An aspartate on a strand of the target, flanked by arginines from the starting antibody, was the most distinctive residue of this site. The target was a DUF2283 domain-containing protein from Bacillaceae, possibly just one domain of it, and the binder was an Fv. Every structure and every effect on binding described here was computed, not measured.

Target: MTRVKIQENQIKYDKRHDVLHVFFYPDFMTIDDEEYPGVLVRRSIKDEETITGLTILDFTKMQSKDILPSILPQYDFDEIAIH

Starting Fv: VH: QVQLVQSGAEVKKPGSSVKVSCKASGYNVADRFLHWVRQAPGQGLEWIGYILPKYGLLEYNQKFKDKATITADESTNTAYMELSSLRSEDTAVYYCARRGGNNYYWGQGTLVTVSS VL: DIQMTQSPSTLSASVGDRVTITCSASSSVGPLHWYQQKPGKAPKLLIYTVSFRQSGVPARFSGSGSGTEFTLTISSLQPDDFATYYCHQSYNNIWTFGQGTKVEVK

Folding the sequences together gives this model.
Amino acid sequence: MTRVKIQENQIKYDKRHDVLHVFFYPDFMTIDDEEYPGVLVRRSIKDEETITGLTILDFTKMQSKDILPSILPQYDFDEIAIH
Amino acid sequence: QVQLVQSGAEVKKPGSSVKVSCKASGYNVADRFLHWVRQAPGQGLEWIGYILPKYGLLEYNQKFKDKATITADESTNTAYMELSSLRSEDTAVYYCARRGGNNYYWGQGTLVTVSS
Amino acid sequence: DIQMTQSPSTLSASVGDRVTITCSASSSVGPLHWYQQKPGKAPKLLIYTVSFRQSGVPARFSGSGSGTEFTLTISSLQPDDFATYYCHQSYNNIWTFGQGTKVEVK
């Protein structure tokens, strides 16, 4: 299964609070679900399926614990440059 | 934990109205679609409509647009559905429901009985 | 509006039988779900998005289909499976349910 690469222009990282924001479809109206503690998945209101964005709290902590592959296996977080 | 807890059963006379409540816990009622569904005795599920307060969205099945009024009170985290001009065919169990992630959460149902 | 038609409306079966329920849509639908309902209880989600089993649902339940034709299969019916089953489409948050299929003891 090929993991989706997250592009630099889709990312906003809040260094002060260690929050990663990902915007796949920033103009869509969304429903936000905390599908795992500290991981918000935004989905299109049209189908409540299509992922439009993500918000990941304590991002560097979650990466160091290698949690994200089990929660969001379809995405590649390892190459994200923060700063 | 997401929960939807509905108000108790009602017995009403024809021509009156009823307001069913659906108290949400574990999330903010403003942030999600909340749907109302009815099921008459021995019958299937019928969608009534939804509210999504975050975007000011409200939609009704055409069959119910002159029967039902859906509202939400964010200060109490509670959605409401009011049925007007009740008739015997409005006798049904009324459910509130929402989608969350890959699940659908349903209230326990509220039986509304309309009889003289 | 999308209309959903389930077949059959009622099905008599024995424990161990393979049970197949179909759901036909009047036009192509997006997300399609399957519920089980027992008397006096709210519907319980079995299958979401055509083919994904909800947590805690036994492996004997499976869903398939695309476009306008969808199937719920119970590979070996168990006593707990006598119930009514509904398909549900939810695209654009306009919900439509099939009329239901009652699975009852033969």
């Amino acid at each position: 299964m090929t993991r989706v690469k997250i592009q630099e222009n889709q990312i906003k990282y809040d260094k002060r609070h260690d929050v990663l924001h990902v915007f796949f479809y920033p103009d869509f109206m969304t429903i936000d679900d905390e599908e795992y503690p500290g991981v918000l998945v935004r989905r299109s209101i049209k189908d409540e399926e299509t992922i439009t964005g993500l918000t990941i709290l304590d991002f560097t902590k979650m990466q160091s614990k290698d949690i994200l592959p089990s929660i969001l296996p379809q995405y590649d977080f390892d190459e994200i440059a923060i700063h | 934990q997401v929960q939807l807890v509905q108000s108790g059963a009602e017995v009403k006379k024809p021509g009156s109205s009823v307001k069913v409540s659906c108290k949400a816990s574990g999330y903010n009622v403003a942030d999600r679609f909340l749907h109302w569904v009815r099921q008459a005795p021995g019958q299937g599920l019928e969608w009534i409509g939804y509210i999504l307060p975050k975007y000011g969205l409200l939609e009704y099945n055409q069959k119910f647009k002159d029967k039902a009024t859906i509202t939400a009170d964010e200060s109490t985290n509670t959605a409401y559905m009011e049925l007007s001009s009740l008739r015997s065919e409005d006798t049904a169990v009324y459910y509130c429901a929402r989608r969350g992630g890959n699940n659908y959460y349903w209230g326990q149902g509220t039986l509304v009985t309309v009889s003289s | 509006d999308i209309q959903m038609t389930q077949s059959p409306s009622t099905l008599s079966a024995s424990v161990g039988d393979r049970v197949t329920i179909t759901c036909s849509a009047s036009s192509s639908v997006g997300p399609l779900h399957w519920y089980q309902q027992k008397p006096g209880k709210a519907p319980k989600l079995l299958i979401y998005t055509v083919s994904f089993r909800q947590s805690g649902v036994p492996a004997r339940f499976s869903g398939s289909g695309s476009g306008t034709e969808f199937t719920l299969t119970i590979s070996s019916l168990q006593p707990d499976d006598f119930a009514t089953y509904y398909c549900h489409q939810s695209y654009n948050n306009i919900w439509t349910f099939g009329q239901g299929t009652k699975v009852e003891v033969k």

Binder residues carry the prefix VH or VL and are numbered sequentially along each chain; unprefixed residues belong to the target. At the start, that aspartate, Asp33, formed salt bridges with VH Arg32 and VH Arg98. VH Phe33 lay against Ile31 and Ile45, while VH Arg99 reached Glu49 in an acidic loop.

## Variant 1: VL N92D

VL N92D was predicted to bind on par with the starting design, which remained the incumbent. The CDR-L3 aspartate kept the main-chain hydrogen bond to Lys46 and added a salt bridge to it. Meanwhile VH Arg98 lost its bridge to Asp33, which may have cancelled the gain.

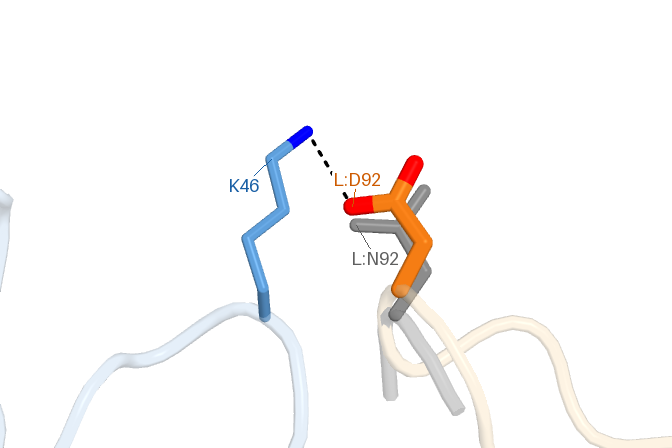
VL N92D beside Lys46, with the old side chain gray, the new one orange and the target blue. In every panel, a dashed line is a polar contact in that particular model; the discussion ignores those that don't recur across predictions.

## Variant 2: VL P31S

Introducing VL P31S conserved the computed affinity, and the mutation was not kept. The CDR-L1 proline had rested against Glu49, whereas serine hydrogen-bonded to it, apparently an even trade.

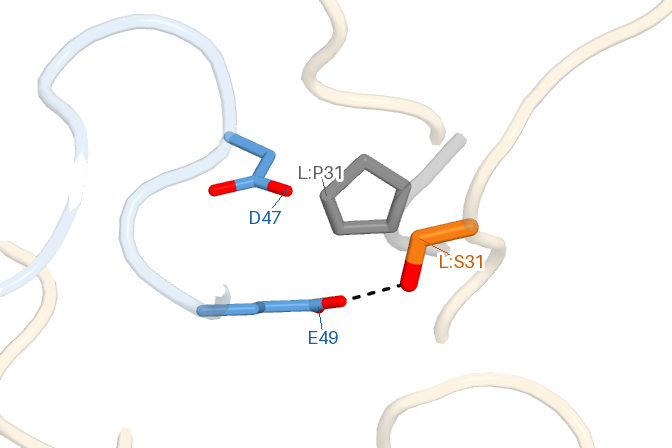
VL P31S with Asp47 and Glu49.

## Variant 3: VH G101N

VH G101N sent predicted affinity sharply up and became the incumbent. In CDR-H3, glycine had offered only a backbone hydrogen bond to Asp33. Asparagine lay against Glu35 and Val41, bonded to Arg43 through its side chain, and engaged Glu35 and Arg43 through its backbone.

The pose shifted, bringing VH Tyr104 to Glu49 and VH Tyr105 to Glu35. This wider polar network presumably outweighed the lost VL contacts with Glu49 and Lys46 and the approach of VH Arg99 to the like-charged Arg43.

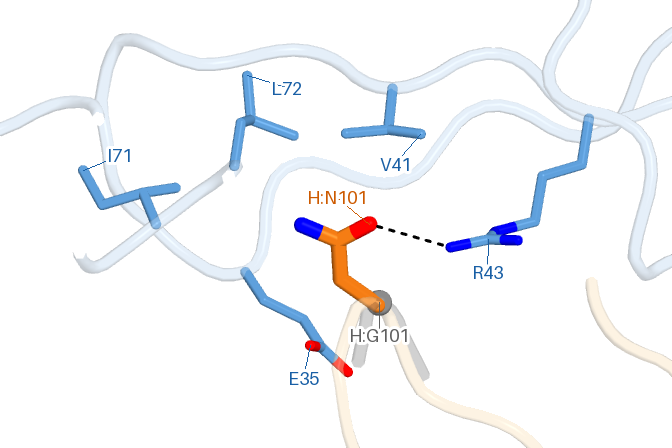
VH G101N with Glu35, Val41 and Arg43, the old binder laid onto the new pose.

## Variant 4: VH Y105L

With VH Y105L, the modelled grip loosened greatly. The CDR-H3 tyrosine had both leaned on Glu35 and hydrogen-bonded to it. Leucine cannot donate that bond, a plausible cause, although the variant could not be placed reliably on the target.

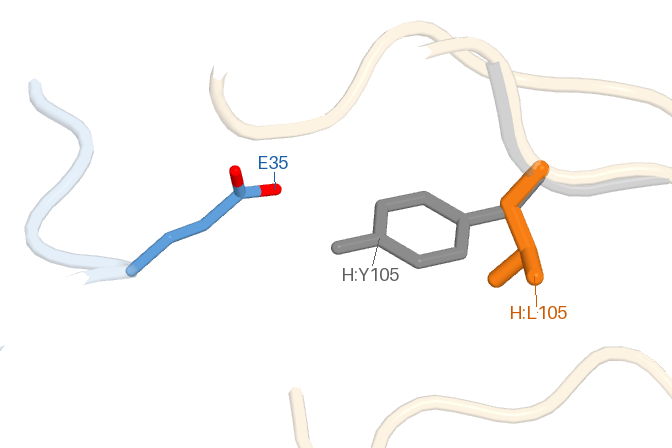
VH Y105L near Glu35, the variant laid onto the earlier design's pose.

## Variant 5: VL N92D

On the new incumbent, VL N92D was expected to bind far more weakly. The asparagine's backbone now bonded to Asp47, whereas aspartate only grazed Lys46. The pose moved, separating VH Arg98 from Asp33 and VH Tyr55 from Ile45. A charge tolerated earlier may have been repelled by the acidic loop in this setting.

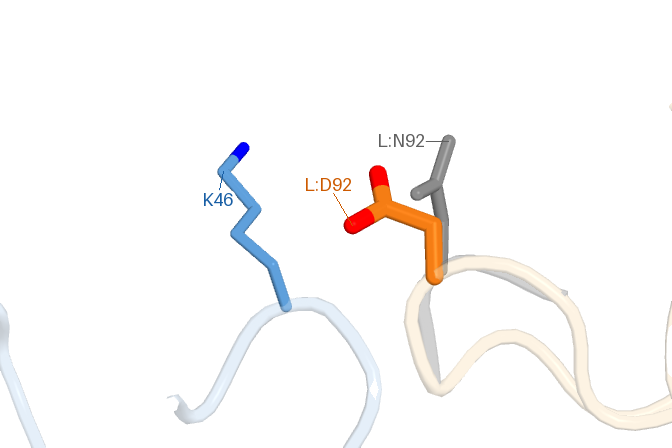
VL N92D near Lys46, the old binder laid onto the new pose.

## Variant 6: VL S51P

Introducing VL S51P severely compromised predicted affinity. The CDR-L2 serine had only brushed Met1, and proline made no lasting contact. However, VL Phe52 left Pro73, and VL His33 and VL Ser90 lost contacts with Glu49, suggesting that proline's constrained backbone disturbed its surroundings.

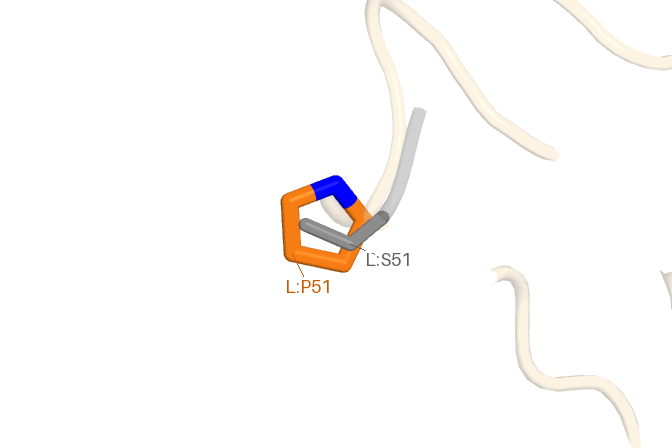
VL S51P, the old binder laid onto the new pose.

## Variant 7: VH G100H

Computed affinity went steeply down with VH G100H. This CDR-H3 glycine had sat at the edge of contact with Asp33, Glu35 and Arg43. There was perhaps no room for a ring, or the loop needed glycine's flexibility; no dependable pose emerged to settle the matter.

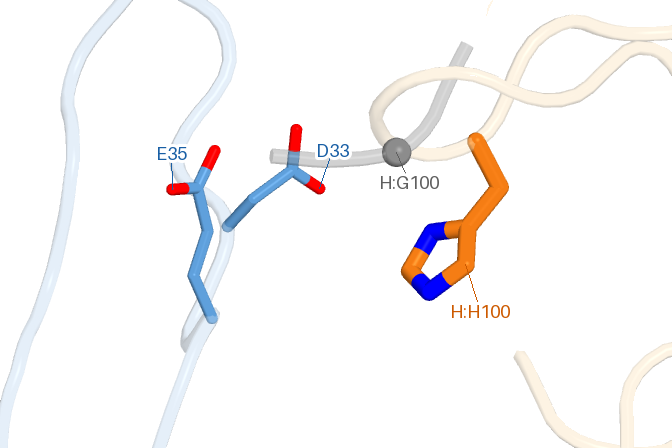
VH G100H with Asp33 and Glu35.

## Variant 8: VH N101G + VL N92R

The predicted grip of VH N101G + VL N92R loosened markedly. Glycine made backbone bonds to Asp33, Glu35 and Arg43 but gave up asparagine's side-chain contacts. The VL arginine merely skimmed Lys46 and Asp47, losing the backbone bond to the latter. Variant 3 made the reversion a likely contributor, but the arginine's share was unresolved.

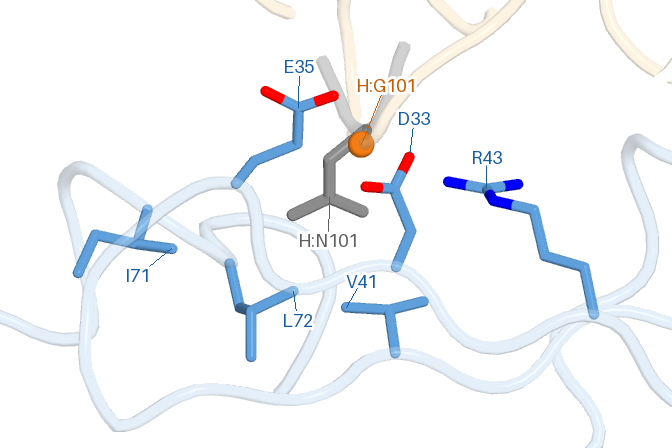
VH N101G with Asp33, Glu35, Val41 and Arg43.

## Variant 9: VH R32H + VH Y104R

VH R32H + VH Y104R was predicted to bind more strongly, and both mutations were carried forward. The CDR-H1 histidine still touched Asp33 but lacked arginine's salt bridge and its contacts with Ile31 and Asp32. VH Arg104 found no steady partner, whereas tyrosine had bonded to Glu49.

The benefit may have been indirect: VH Asn102 and VH Asn103 gained hydrogen bonds to Glu35, although VH Asn101 and VH Tyr105 stopped packing against it. Neither mutation could be credited alone.

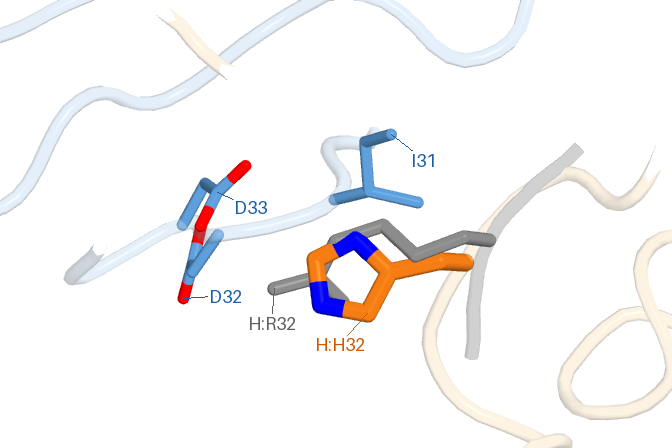
VH R32H with Ile31, Asp32 and Asp33.

## Variant 10: VH Y55D + VL N93K

Introduced together, VH Y55D + VL N93K badly compromised modelled affinity. The CDR-H2 tyrosine had covered Met29 and Ile45 and bonded to the Thr30 backbone; aspartate scarcely reached this nonpolar patch. VL Asn93 had bonded to the backbone of Ile45, Lys46 and Glu48, whereas lysine lay along Lys46 and Asp47, with a main-chain bond to the latter. Either change could have been costly.

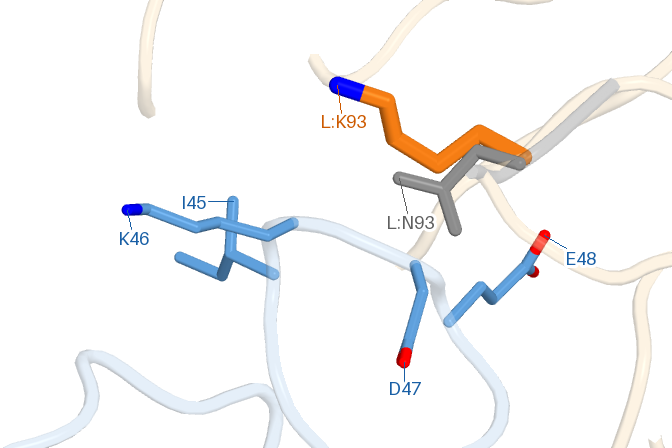
VL N93K with Ile45, Lys46, Asp47 and Glu48.

## Variant 11: VL S51W + VL N93H

Predicted affinity went down for VL S51W + VL N93H. Tryptophan settled against Met1, which serine had hardly reached. Histidine preserved the bonds to the Ile45 and Lys46 backbone but not to that of Glu48, and VL Ser90 switched its hydrogen bond from Glu48 to Glu49. Asparagine may have fitted this loop better, though the tryptophan could also have been responsible.

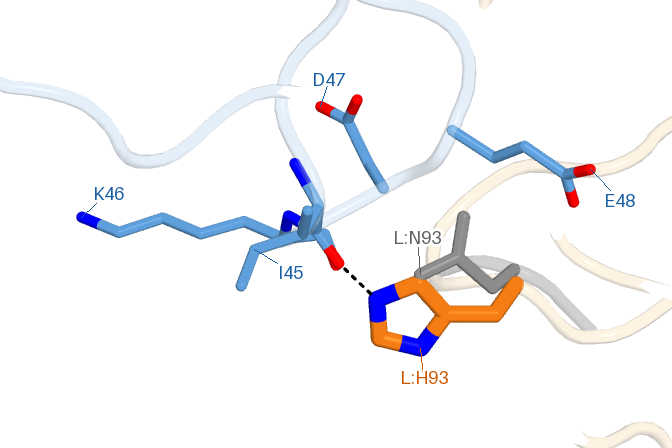
VL N93H with Ile45, Lys46, Asp47 and Glu48.

## Variant 12: VH R98I

With VH R98I, the computed grip loosened drastically, and no trustworthy pose was found. The CDR-H3 arginine had supplied the incumbent's remaining salt bridge to Asp33. Isoleucine probably left that carboxylate without a countercharge.

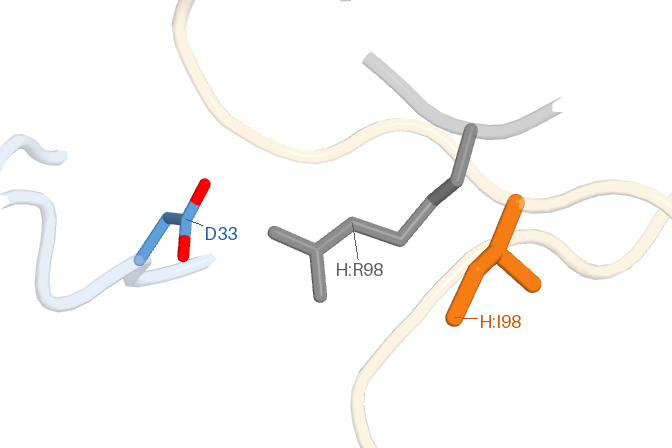
VH R98I with Asp33.

## Variant 13: VL F52Y

VL F52Y was expected to bind about as well as the incumbent and was not retained. The CDR-L2 phenylalanine had touched Met1, Pro73 and Gln74. Tyrosine kept Pro73 and Gln74, and its hydroxyl found no bonding partner on the target.

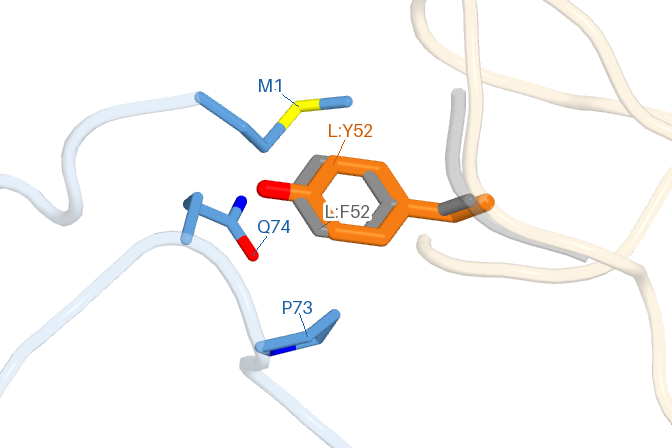
VL F52Y with Met1, Pro73 and Gln74.

## Variant 14: VL F52L

Introducing VL F52L conserved predicted affinity, so the incumbent stood. Leucine held Met1 and Pro73 but not Gln74, and VL Ser90 lost its bond to Glu48. Every residue tried here covered Pro73, suggesting that nonpolar bulk sufficed without an aromatic ring.

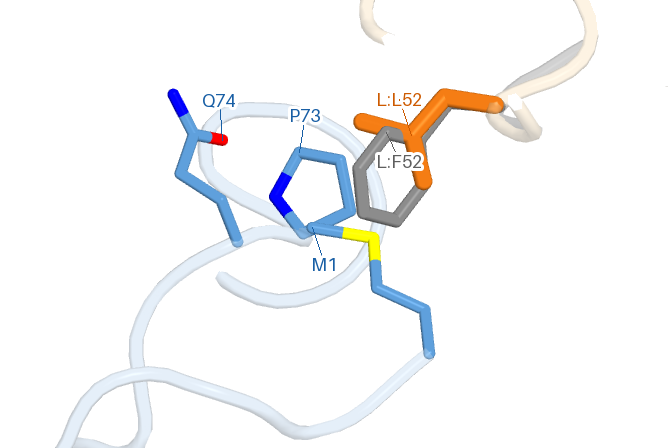
VL F52L with Met1, Pro73 and Gln74.

## Variant 15: VH H32R + VH N101G

Modelled affinity fell a long way with VH H32R + VH N101G. Arginine recovered its salt bridge to Asp33, but glycine traded Glu35, Val41 and Arg43 for a backbone bond to Asp33. VH Asn103 and VH Tyr105 also lost bonds to Glu35. The restored bridge apparently could not replace that network.

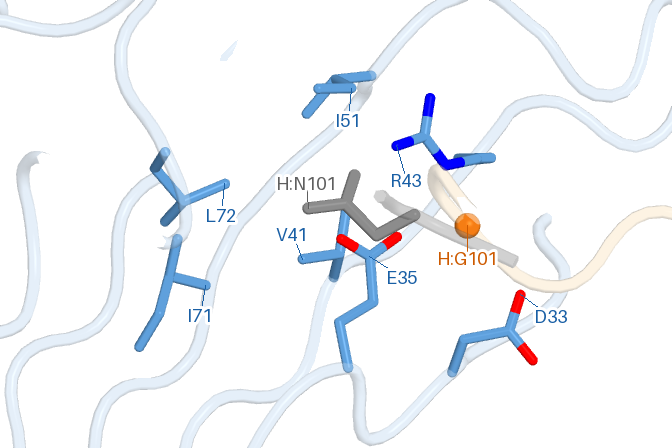
VH N101G with Asp33, Glu35, Val41 and Arg43.

## Variant 16: VL S90D

The predicted grip of VL S90D loosened greatly. The CDR-L3 serine had bonded to Glu48 and nestled against Glu49, whereas aspartate held neither, probably because the carboxylates repelled it. The pose shifted, taking VH His35 off Glu48 and both VH Leu52 and VH Tyr55 off Ile45.

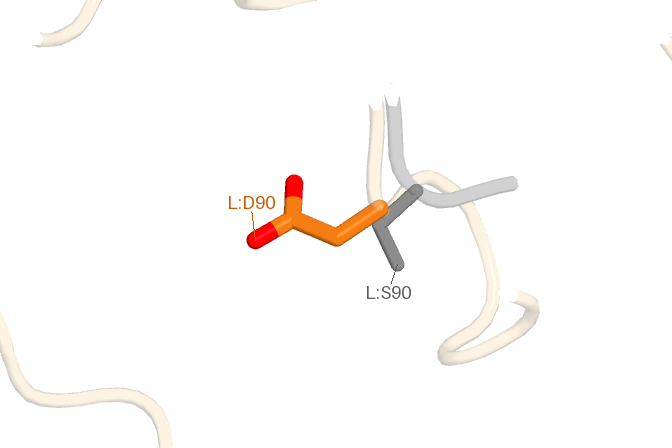
VL S90D, the old binder laid onto the new pose.

## Variant 17: VH F33H + VL Y48G

VH F33H + VL Y48G was predicted to bind more weakly. Histidine retained phenylalanine's contacts with Ile31, Ile45 and Glu48, adding hydrogen bonds to Glu48 and the Ile45 backbone. Glycine removed a framework tyrosine from Pro73, and VH Asn103 lost part of its hold on Glu35. The lost packing or the more polar ring might have been the cause.

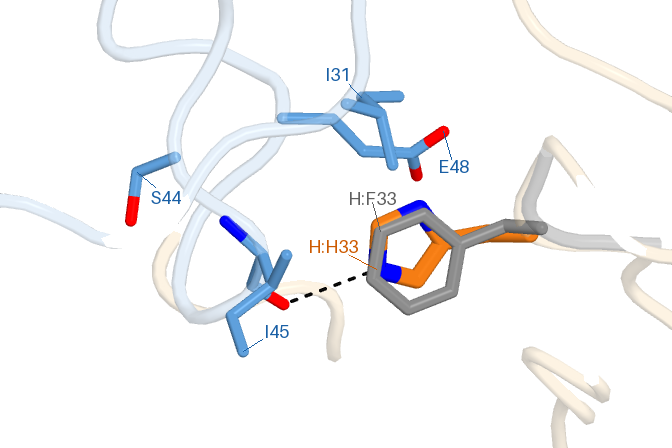
VH F33H with Ile31, Ser44, Ile45 and Glu48.

## Variant 18: VH N103Y

Introducing VH N103Y left computed affinity about the same, and it was not adopted. Tyrosine still lay against Glu35 but lacked asparagine's hydrogen bonds to it, and VL Ser90 lost its bond to Glu48. The contacts did not explain why these losses were tolerated.

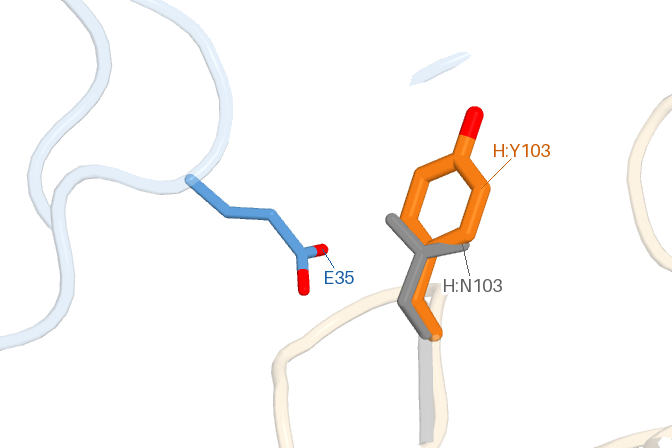
VH N103Y with Glu35.

## The final design

The best design was variant 9, carrying VH R32H + VH G101N + VH Y104R, with a confidently modelled interface and far stronger predicted binding than the start.

Final Fv: VH: QVQLVQSGAEVKKPGSSVKVSCKASGYNVADHFLHWVRQAPGQGLEWIGYILPKYGLLEYNQKFKDKATITADESTNTAYMELSSLRSEDTAVYYCARRGNNNRYWGQGTLVTVSS VL: DIQMTQSPSTLSASVGDRVTITCSASSSVGPLHWYQQKPGKAPKLLIYTVSFRQSGVPARFSGSGSGTEFTLTISSLQPDDFATYYCHQSYNNIWTFGQGTKVEVK

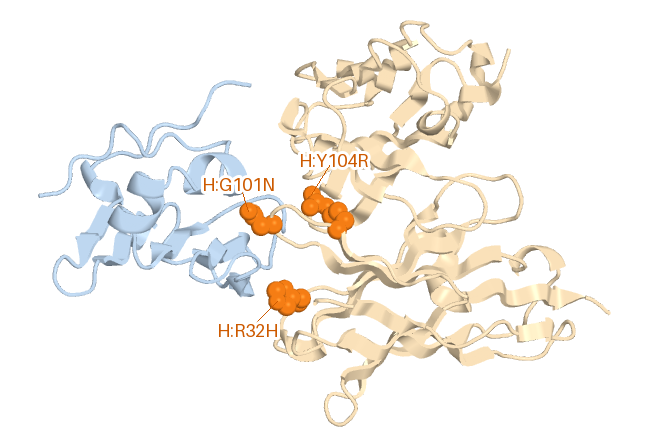
The final complex, with the target pale blue, the binder pale orange and the side chains that differ from the start as orange spheres.

## What the target wanted

The predictions favored a CDR-H3 that complemented the charges around Asp33, Glu35 and Arg43. That meant a cationic arginine at VH 98, a compact glycine at VH 100, a hydrogen-bonding tyrosine at VH 105 and, most clearly, an asparagine at VH 101 reaching Val41 and Arg43. VH His32 and VH Arg104 were shown to be favored only as a pair.

Around this core, the preferred model covered Met29, Ile31 and Ile45 with aromatic and aliphatic side chains at VH 33, 52, 55 and 57. It met the acidic loop with VH Arg99 and small, neutral hydrogen-bond donors at VL 90 and 93, although most of these positions were never varied alone. VL 31, VL 52 and VH 103 tolerated the substitutions tried.

The predictions argued against proline at VL 51, bulk at VH 100, aliphatic replacements at VH 98 or 105 and, once VH Asn101 was in place, new carboxylates at VL 90 or 92, facing Asp47, Glu48 and Glu49.